# Antibody Fv variants against a Nocardia acyl carrier protein

The site on this Nocardia acyl carrier protein poses a problem of mixed chemistry. Arginines and tyrosines lie side by side on a helix that runs into the C-terminal tail, so a binder must accommodate positive charges, which are costly to remove from water, next to aromatic rings and exposed backbone.

Target sequence: MTERFTIQTLREILGEHVGVDIAPGELAAADRLTMEELGVDSLAVFEIQSVVQGDFGVTLPAALLEMTGAQVVRYVDRYVNGEAA

Starting Fv: VH: QVQLQQSGPRLVRPSQTLSLTCAISGDSVNTEGNAWSWIRQSPSRGLEWLGRTEYQGKFFNDYAVSVKSRITVNPDTSRNQFTLQLNSVTPEDTALYYCARTNGLFGGPLFDYWGQGTLVTVSS VL: QSALTQPASVSGSPGQSITISCTGTSSDIGEYDYVTWYQQHPDKAPKVLLYQVDKRPSGVSSRFSGSKSGNTASLTISGLQAEDQADYHCSSEDWNYAVVFGGGTKLTVL

Modelled complex:
Amino acid sequence: MTERFTIQTLREILGEHVGVDIAPGELAAADRLTMEELGVDSLAVFEIQSVVQGDFGVTLPAALLEMTGAQVVRYVDRYVNGEAA
Amino acid sequence: QVQLQQSGPRLVRPSQTLSLTCAISGDSVNTEGNAWSWIRQSPSRGLEWLGRTEYQGKFFNDYAVSVKSRITVNPDTSRNQFTLQLNSVTPEDTALYYCARTNGLFGGPLFDYWGQGTLVTVSS
Amino acid sequence: QSALTQPASVSGSPGQSITISCTGTSSDIGEYDYVTWYQQHPDKAPKVLLYQVDKRPSGVSSRFSGSKSGNTASLTISGLQAEDQADYHCSSEDWNYAVVFGGGTKLTVL
């Protein structure tokens, strides 16, 4: 079973490692808001990048703060599960 | 401004390969986050997404389950275009074929630029 | 692989409001806010009206609005005008990266 990176996965990382709490009923909002709009600051970017690299082997882009939850999920899941062309 | 220009044959025989090309101007096929899709439209099935190539530091491909065994979408950075190959066609593949761009800065299937469409008939 | 469900047709008079539904499943519309709505006039390619459920691109009238509840997205067109007569399509993306479209809705302005 291939592990998926989902919006739920991102919510858990944000809560556990960054202290940003998104209620399960608010996951749709996380898709549409940027990391900065969700309350992630520049120091937290470093922590998120470290966690994602360690757990999934994916290097998130430097522009992470400008990415929405949906963009982060798609980016990570592509590298974990996508077919290279 | 972004323009997508399609080319390719309008008549294909059953069992042959349908090949279409989409040339891009005003953008690059390898722009970070953008995706390049083939979509077809018929009266019986409406709009049907077939597949895409997407650049996220490198190209990733996705294909609809219904055609996955027969389809290839190839980016070509040197000509700034992407192609559709659909093998082993039947009359059920008769449709108006579009290429389209997905804007990669937004989640979901945001097809913001479309080619002009190519009506492909599959018949003997 | 399943198409999203839309009504085949709707109609309204100039000045009225209408709503077009788009129903999917928990694995597409229900999972993400990846709903995009398109308007298609005869012999033309589709044009984006709304993305991410309710966001309007620059140049799209505020008469077009969107919402989502559970597995159903809705497009509302207020103040109907003759130029709104067209086909309307919804789309979403599932967990397998597959894009799914609705069957399309023909809007007639009477």
């Amino acid at each position: 079973m291939t592990e998926r990176f989902t919006i739920q996965t991102l919510r858990e990382i944000l809560g556990e490692h960054v202290g940003v709490d998104i209620a399960p009923g608010e996951l749709a909002a996380a898709d549409r808001l940027t990391m900065e709009e969700l309350g992630v600051d520049s120091l937290a970017v470093f922590e998120i990048q470290s966690v994602v690299q360690g757990d999934f082997g994916v290097t998130l882009p430097a522009a992470l703060l400008e990415m929405t939850g949906a963009q982060v999920v798609r980016y990570v899941d592509r590298y974990v599960n996508g077919e290279a062309a | 401004q972004v323009q997508l220009q399609q080319s390719g044959p309008r008549l294909v025989r059953p069992s042959q390969t349908l090949s279409l090309t989409c040339a891009i101007s005003g953008d690059s096929v390898n722009t970070e986050g953008n995706a390049w899709s083939w979509i077809r439209q018929s009266p019986s099935r409406g709009l049907e997404w077939l597949g895409r190539t997407e650049y996220q530091g490198k190209f990733f491909n996705d294909y609809a389950v219904s055609v996955k065994s027969r389809i290839t979408v190839n980016p070509d950075t040197s000509r700034n275009q992407f192609t559709l190959q659909l093998n082993s066609v039947t009359p059920e593949d008769t449709a108006l074929y579009y290429c389209a761009r997905t804007n990669g800065l937004f989640g979901g299937p945001l097809f913001d630029y479309w080619g002009q469409g190519t009506l492909v008939t599959v018949s003997s | 692989q399943s198409a999203l469900t839309q009504p085949a047709s709707v109609s309204g008079s100039p000045g009225q409001s209408i709503t077009i539904s788009c129903t999917g499943t928990s694995s597409d519309i229900g999972e993400y806010d990846y709903v995009t709505w398109y308007q298609q006039h005869p012999d033309k390619a589709p044009k984006v009206l709304l993305y991410q459920v309710d966001k309007r691109p620059s140049g799209v009238s505020s008469r077009f609005s969107g919402s989502k509840s559970g597995n159903t997205a809705s497009l509302t067109i207020s103040g109907l005008q003759a130029e709104d007569q067209a086909d309307y399509h919804c789309s979403s993306e599932d967990w397998n990266y597959a894009v799914v479209f609705g069957g399309g809705t023909k809007l007639t302005v009477l």

All structures and binding outcomes described here are computed, and none is measured. The prefixes H: and L: mark the antibody's heavy and light chains, each numbered sequentially, and unprefixed residues belong to the target. Each design is made from and compared with the baseline, the best design so far.

## H:Q56L/H:K58I

In CDR-H2 of the starting Fv, H:Gln56 lies against Tyr75 and makes a backbone hydrogen bond to Tyr79, while H:Lys58 rests on Tyr79. Predicted binding is stronger with the pair mutated, and this design becomes the baseline.

H:Leu56 keeps both interactions and adds Arg78, and H:Ile58 stays on Tyr79. Nonpolar side chains may suit these tyrosines well enough to offset lost light-chain contacts, including the salt bridge from L:Asp33 to Arg32.

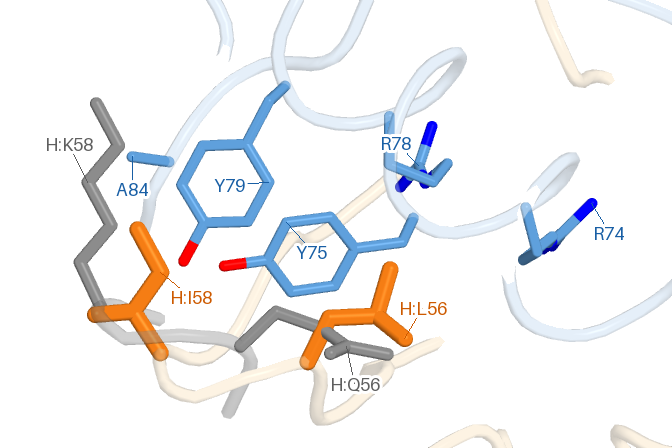
H:Q56L/H:K58I near Tyr75, Arg78 and Tyr79, with old side chains gray, new ones orange and target residues blue. The close-ups each come from a single predicted structure, whose polar contacts are dashed; some don't hold up in repeat predictions, and the text doesn't count them.

## H:E54Y/H:I58V

H:Glu54 in CDR-H2 forms salt bridges with Arg74 and Arg78, and H:Ile58 contacts Tyr79. The calculation strongly disfavors this design and yields no reliable pose. Tyrosine cannot balance the arginines' charge, a likely cause, although the smaller valine may contribute.

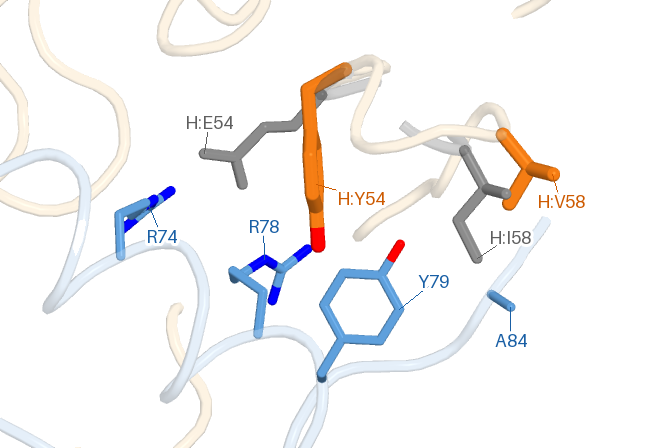
H:E54Y/H:I58V laid onto the baseline pose, with Arg74, Arg78 and Tyr79.

## H:E54K/L:E93Q

Both H:Glu54 and L:Glu93, in CDR-L3, pair with Arg74, and the former also reaches Arg78. Predicted binding is much weaker, and the complex cannot be modelled with confidence. Reversing one charge and removing the other probably turns attraction to the arginines into repulsion.

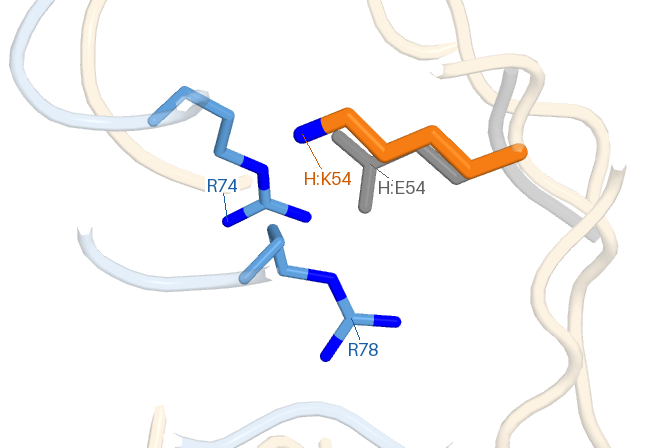
H:E54K laid onto the baseline pose, beside Arg74 and Arg78.

## H:E54A/L:E93D

Of the same two partners of Arg74, one loses its carboxylate and the other is shortened by a methylene. The combination is predicted to be very harmful. No dependable structure emerges, but since no positive charge is added, weakening the acidic pairing appears sufficient to do the damage.

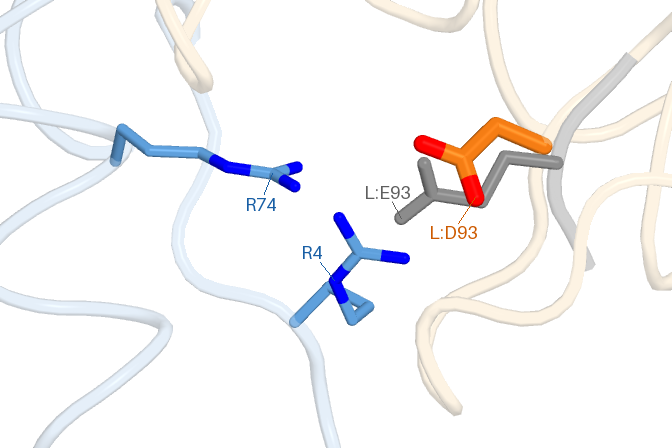
L:E93D laid onto the baseline pose, with Arg4 and Arg74.

## H:E54D/H:L105Q

H:Glu54, which bridges Arg74 and Arg78, becomes a shorter acid, while H:Leu105 in CDR-H3, which grazes Thr68 and Gln71, becomes polar. Predicted binding is reduced, and the pose is uncertain. The loss is smaller than in the preceding designs that remove this acid, suggesting that charge helps but may not replace reach.

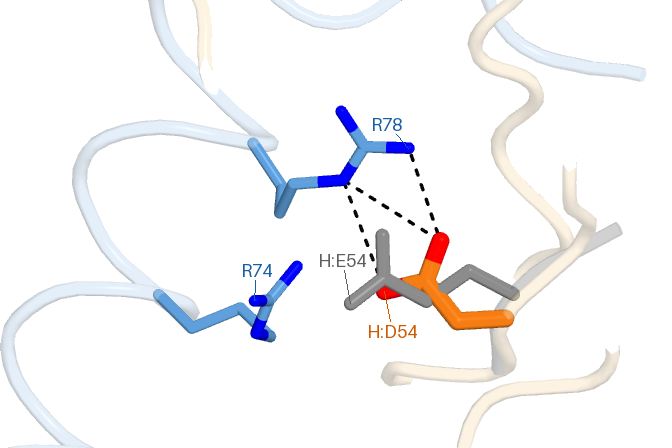
H:E54D beside Arg74 and Arg78.

## H:F106E/L:E93D

H:Phe106 in CDR-H3 has no persistent target contact in this baseline, whereas L:Glu93 pairs with Arg74. Mutating both is computed to be unfavorable. L:Asp93 retains the salt bridge and H:Glu106 finds no partner, so the contacts do not explain the result.

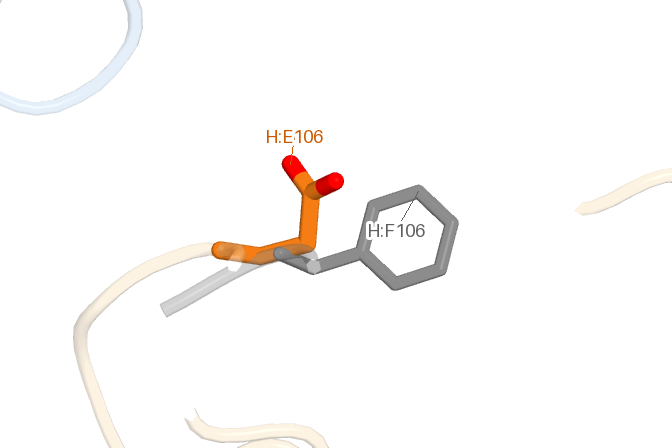
H:F106E with the old binder laid onto the new pose and no target residue close enough to draw.

## H:R52G/L:Q52M

H:Arg52 in CDR-H2 sits near the like charges of Arg74 and Arg78, and L:Gln52 in CDR-L2 makes no lasting target contact. The design is disfavored by the calculation.

H:Gly52 does not engage the target, and L:Met52 only brushes Arg32. Removing an apparent repulsion is therefore not enough here, perhaps because the arginine supports the loop or glycine makes it too flexible.

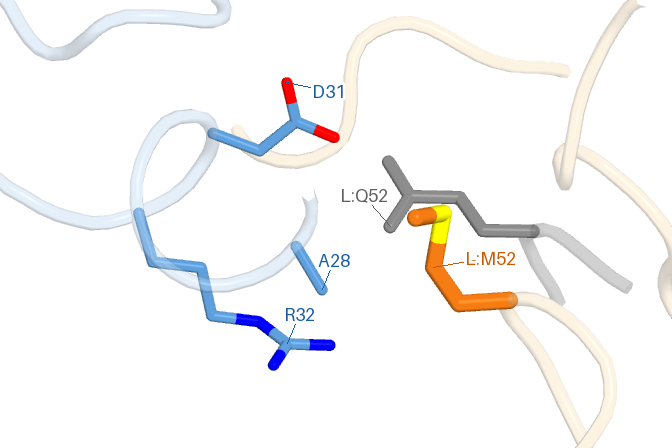
L:Q52M near Ala28, Asp31 and Arg32.

## H:G57Y/L:Y51E

H:Gly57 in CDR-H2 lightly touches Tyr79, while the framework residue L:Tyr51 has no regular target partner. Predicted binding is weaker, even though H:Tyr57 now lies against Pro61 and Tyr75. L:Glu51 gains no contact. The cost may be internal, from losing either glycine's backbone freedom or a framework aromatic ring.

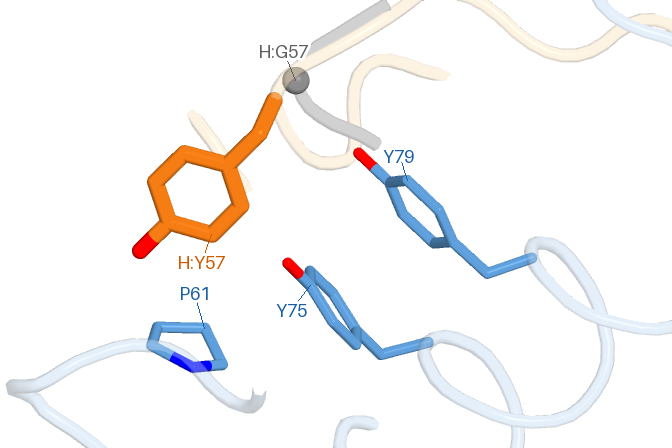
H:G57Y with Pro61, Tyr75 and Tyr79.

## H:F60Q/H:N61W

In CDR-H2, H:Phe60 covers Arg78, Tyr79 and the tail from Gly82 to Ala84. H:Asn61 pairs backbone to backbone with Glu83 and touches Ala85. Replacing them greatly reduces predicted binding and leaves no trustworthy pose. Glutamine probably cannot reproduce the ring's broad packing, and tryptophan may crowd the tail.

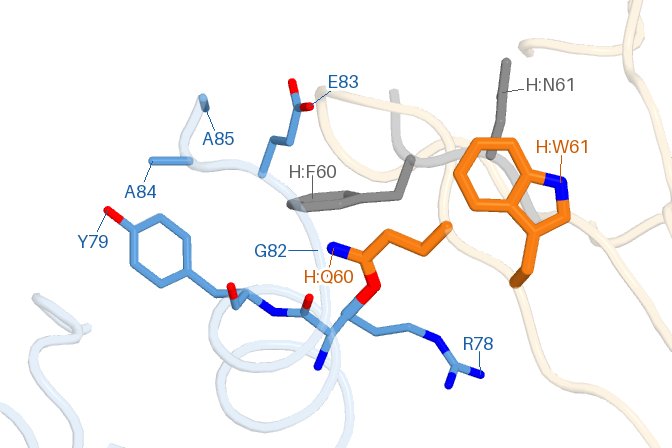
H:F60Q/H:N61W with Arg78, Tyr79 and Gly82 through Ala85.

## H:L105K/L:K55E

H:Leu105 makes only glancing contact with Thr68 and Gln71, as does L:Lys55 in CDR-L2 with Arg32. The calculation favors these mutations, and both enter the baseline.

H:Lys105 settles against Thr68 and makes a backbone hydrogen bond to it, while L:Glu55 lies along Arg32 and forms a salt bridge. Exchanging a like charge for an opposite one plausibly helps, but the two contributions cannot be separated.

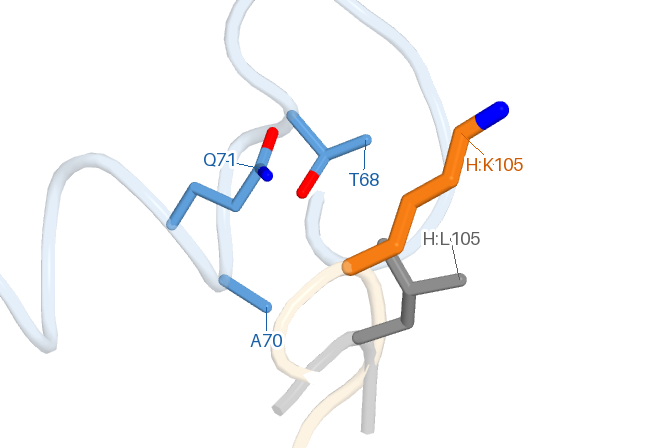
H:L105K with Thr68, Ala70 and Gln71.

## H:L56H/L:Y34D

H:Leu56 contacts Tyr75 and Arg78 and bonds through its backbone to Tyr79, while L:Tyr34 in CDR-L1 scarcely reaches Asp31. Predicted binding is improved, and both mutations are carried forward.

H:His56 keeps the leucine's interactions and adds Arg74, whereas L:Asp34 has no stable contact. Elsewhere, H:Glu32 meets Tyr75 and L:Tyr97 meets Arg74, though H:Lys105 loses its packing against Thr68. A flat, polar ring may fit the mixed arginine and tyrosine surface, and the added acid may complement the site's charge from a distance.

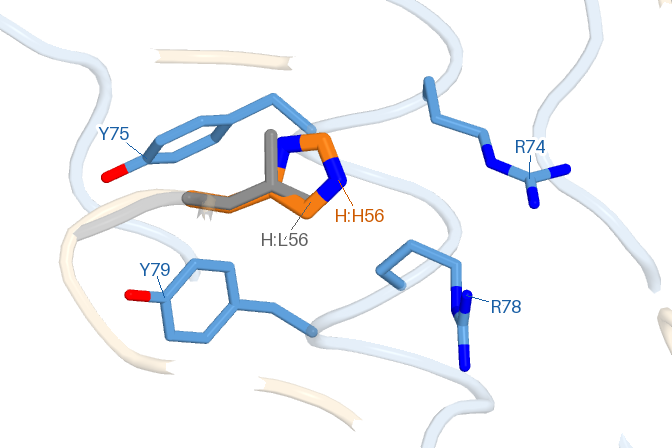
H:L56H with Arg74, Tyr75, Arg78 and Tyr79.

## H:E54D/H:F106M

In this baseline H:Glu54 still bridges Arg74 and Arg78, and H:Phe106 rests against Arg32. The two mutations are predicted to be harmful. H:Asp54 pairs with Arg78 alone, and H:Met106 leaves Arg32 for a marginal contact with Ala70. Aspartate seems too short to serve both arginines, although the lost ring may also matter.

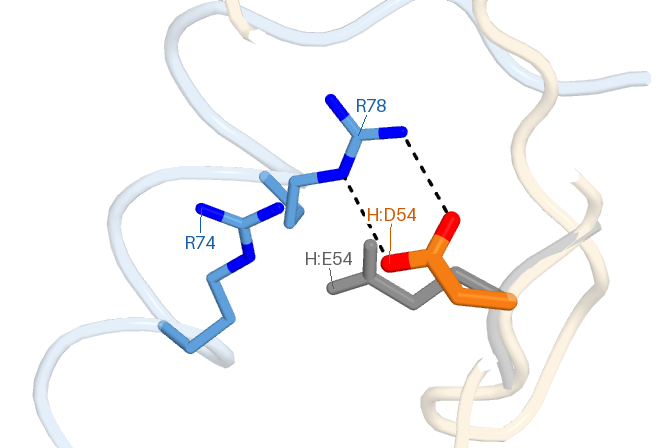
H:E54D with Arg74 and Arg78.

## H:K105Y/L:W95E

H:Lys105 contacts Gln71 and makes a backbone hydrogen bond to Thr68, and L:Trp95 in CDR-L3 makes one to Arg4. With both replaced, predicted binding is far weaker.

The Fv shifts, leaving H:Tyr105 just touching Ala63, while L:Glu95 keeps the bond to Arg4. L:Asp33 and L:Asp54 gain salt bridges to Arg32, but H:His56 loses Arg74, Arg78 and Tyr79. New peripheral charge pairs apparently do not compensate for a loosened hold on the helix.

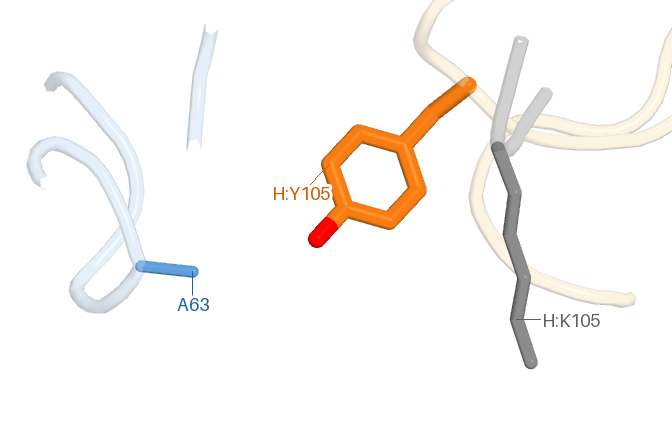
H:K105Y near Ala63, with the old binder laid onto the new pose.

## H:G57E/L:D94S

H:Gly57 skims Tyr79, and L:Asp94 in CDR-L3 has no consistent target contact. This pair of mutations is computed to be highly unfavorable. Yet H:Glu57 contacts and hydrogen-bonds to Tyr75, and L:Ser94 remains unengaged, so the contacts offer no explanation. Either original residue may help to shape its loop.

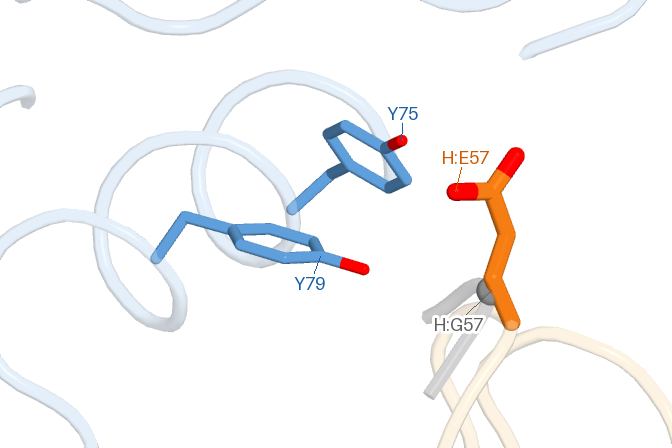
H:G57E with Tyr75 and Tyr79.

## H:G107K/L:Y97H

H:Gly107 in CDR-H3 grazes Ala70. L:Tyr97 in CDR-L3 nestles among Arg4, Arg74, Arg78 and Asn81 and hydrogen-bonds to Asp77. Predicted binding is sharply reduced.

In a displaced pose, H:Lys107 and L:His97 only brush Glu37 and Asp31, respectively. H:His56 loses Arg74, and L:Trp95 loses its bond to Arg4. The tyrosine may be an anchor, or the lysine may not fit where glycine sits.

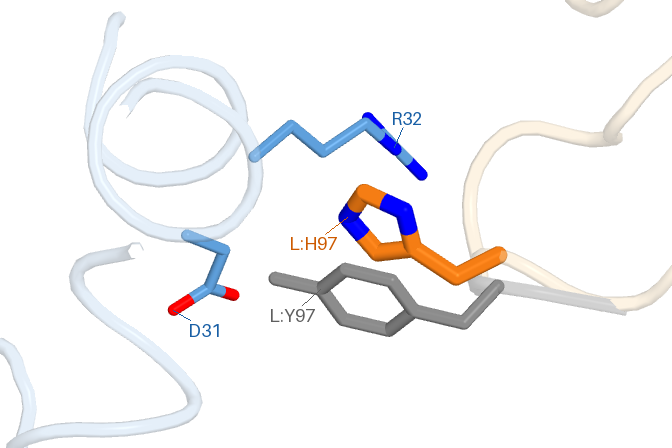
L:Y97H near Asp31 and Arg32, with the old binder laid onto the new pose.

## H:F106Q/L:Y97S

Polar side chains replace two rings, H:Phe106 against Arg32 and L:Tyr97 among the arginines around Asp77. The design is strongly disfavored by the calculation, which cannot place it reliably. Serine keeps a hydroxyl but probably lacks tyrosine's reach and surface, and the glutamine may add to the loss.

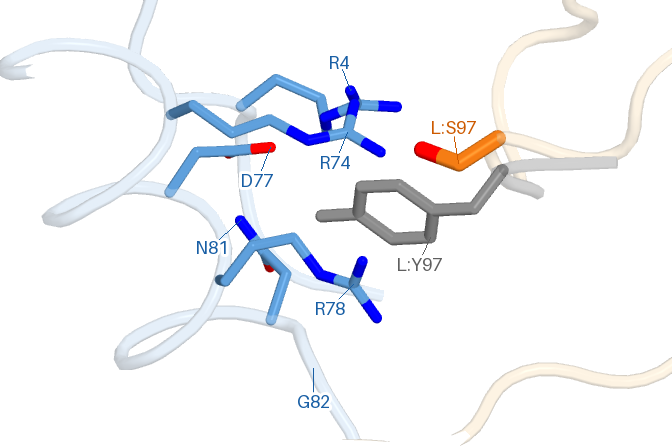
L:Y97S laid onto the baseline pose, with Arg4, Arg74, Asp77, Arg78 and Asn81.

## H:F106L/L:E93D

These conservative mutations alter H:Phe106, which touches Arg32, and L:Glu93, which pairs with Arg74. Together they are predicted to be very harmful. H:Leu106 merely grazes Ala70, and L:Asp93 approaches Arg74 without a salt bridge. Because aspartate keeps that bridge in H:F106E/L:E93D, its reach appears borderline and dependent on its surroundings.

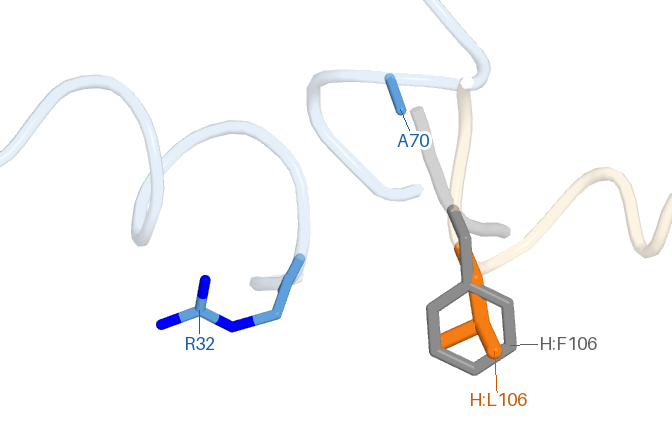
H:F106L with Arg32 and Ala70.

## H:H56L/H:I58R

H:His56, lying against Arg74, Tyr75 and Arg78, returns to leucine, and H:Ile58, on Tyr79, becomes arginine. Predicted binding is weaker. H:Arg58 contacts Tyr79 and Ala84, but neither H:Leu56 nor L:Tyr97 packs against Arg74. That loss, or extra positive charge near a basic helix, could be responsible.

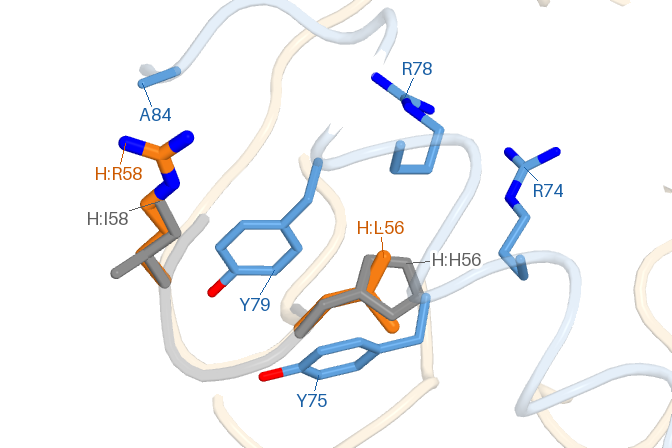
H:H56L/H:I58R with Arg74, Tyr75, Arg78, Tyr79 and Ala84.

## H:Q56H/H:K58I/H:L105K/L:Y34D/L:K55E

The best design overall is the baseline established by H:L56H/L:Y34D. Its predicted binding is much stronger than that of the starting Fv, and its interface is modelled with moderate confidence.

Final Fv: VH: QVQLQQSGPRLVRPSQTLSLTCAISGDSVNTEGNAWSWIRQSPSRGLEWLGRTEYHGIFFNDYAVSVKSRITVNPDTSRNQFTLQLNSVTPEDTALYYCARTNGKFGGPLFDYWGQGTLVTVSS VL: QSALTQPASVSGSPGQSITISCTGTSSDIGEYDDVTWYQQHPDKAPKVLLYQVDERPSGVSSRFSGSKSGNTASLTISGLQAEDQADYHCSSEDWNYAVVFGGGTKLTVL

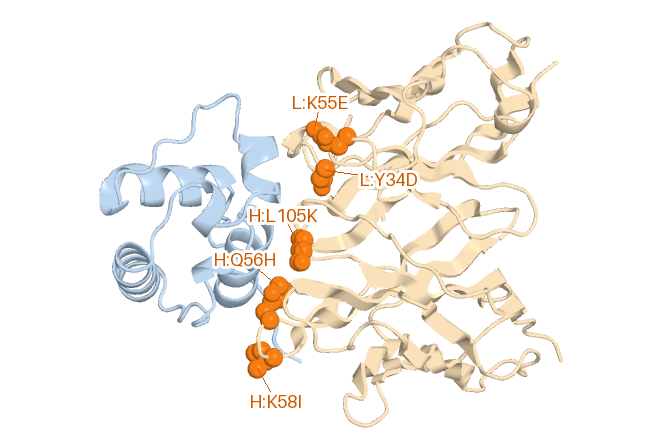
The final complex, with the target pale blue, the binder pale orange and side chains that differ from the start as orange spheres.

## What the target wants from a binder

The predictions favor long acidic side chains facing Arg74 and Arg78, namely H:Glu54 and L:Glu93, alongside the untested framework salt bridge from H:Asp62 to Arg78. Around these charge pairs they favor rings: H:His56 on the helix, H:Phe60 where helix meets tail, and L:Tyr97 within reach of Asp77. Nonpolar H:Ile58 covers Tyr79, while the backbones of H:Phe59 and H:Asn61 hold the tail. At the edge of the site, the preferred combination places acidic L:Glu55 and aromatic H:Phe106 against Arg32, with the long H:Lys105 beside Thr68 and Gln71.

The calculation disfavors designs that shorten, neutralize or reverse the central glutamates, replace those rings, enlarge H:Gly57 or H:Gly107, or reduce H:Arg52 to glycine. Since the mutations come in pairs, each single-position preference remains an inference. Added contacts alone are a poor guide to predicted binding, particularly when they come at the expense of the arrangement around Arg74 and Arg78.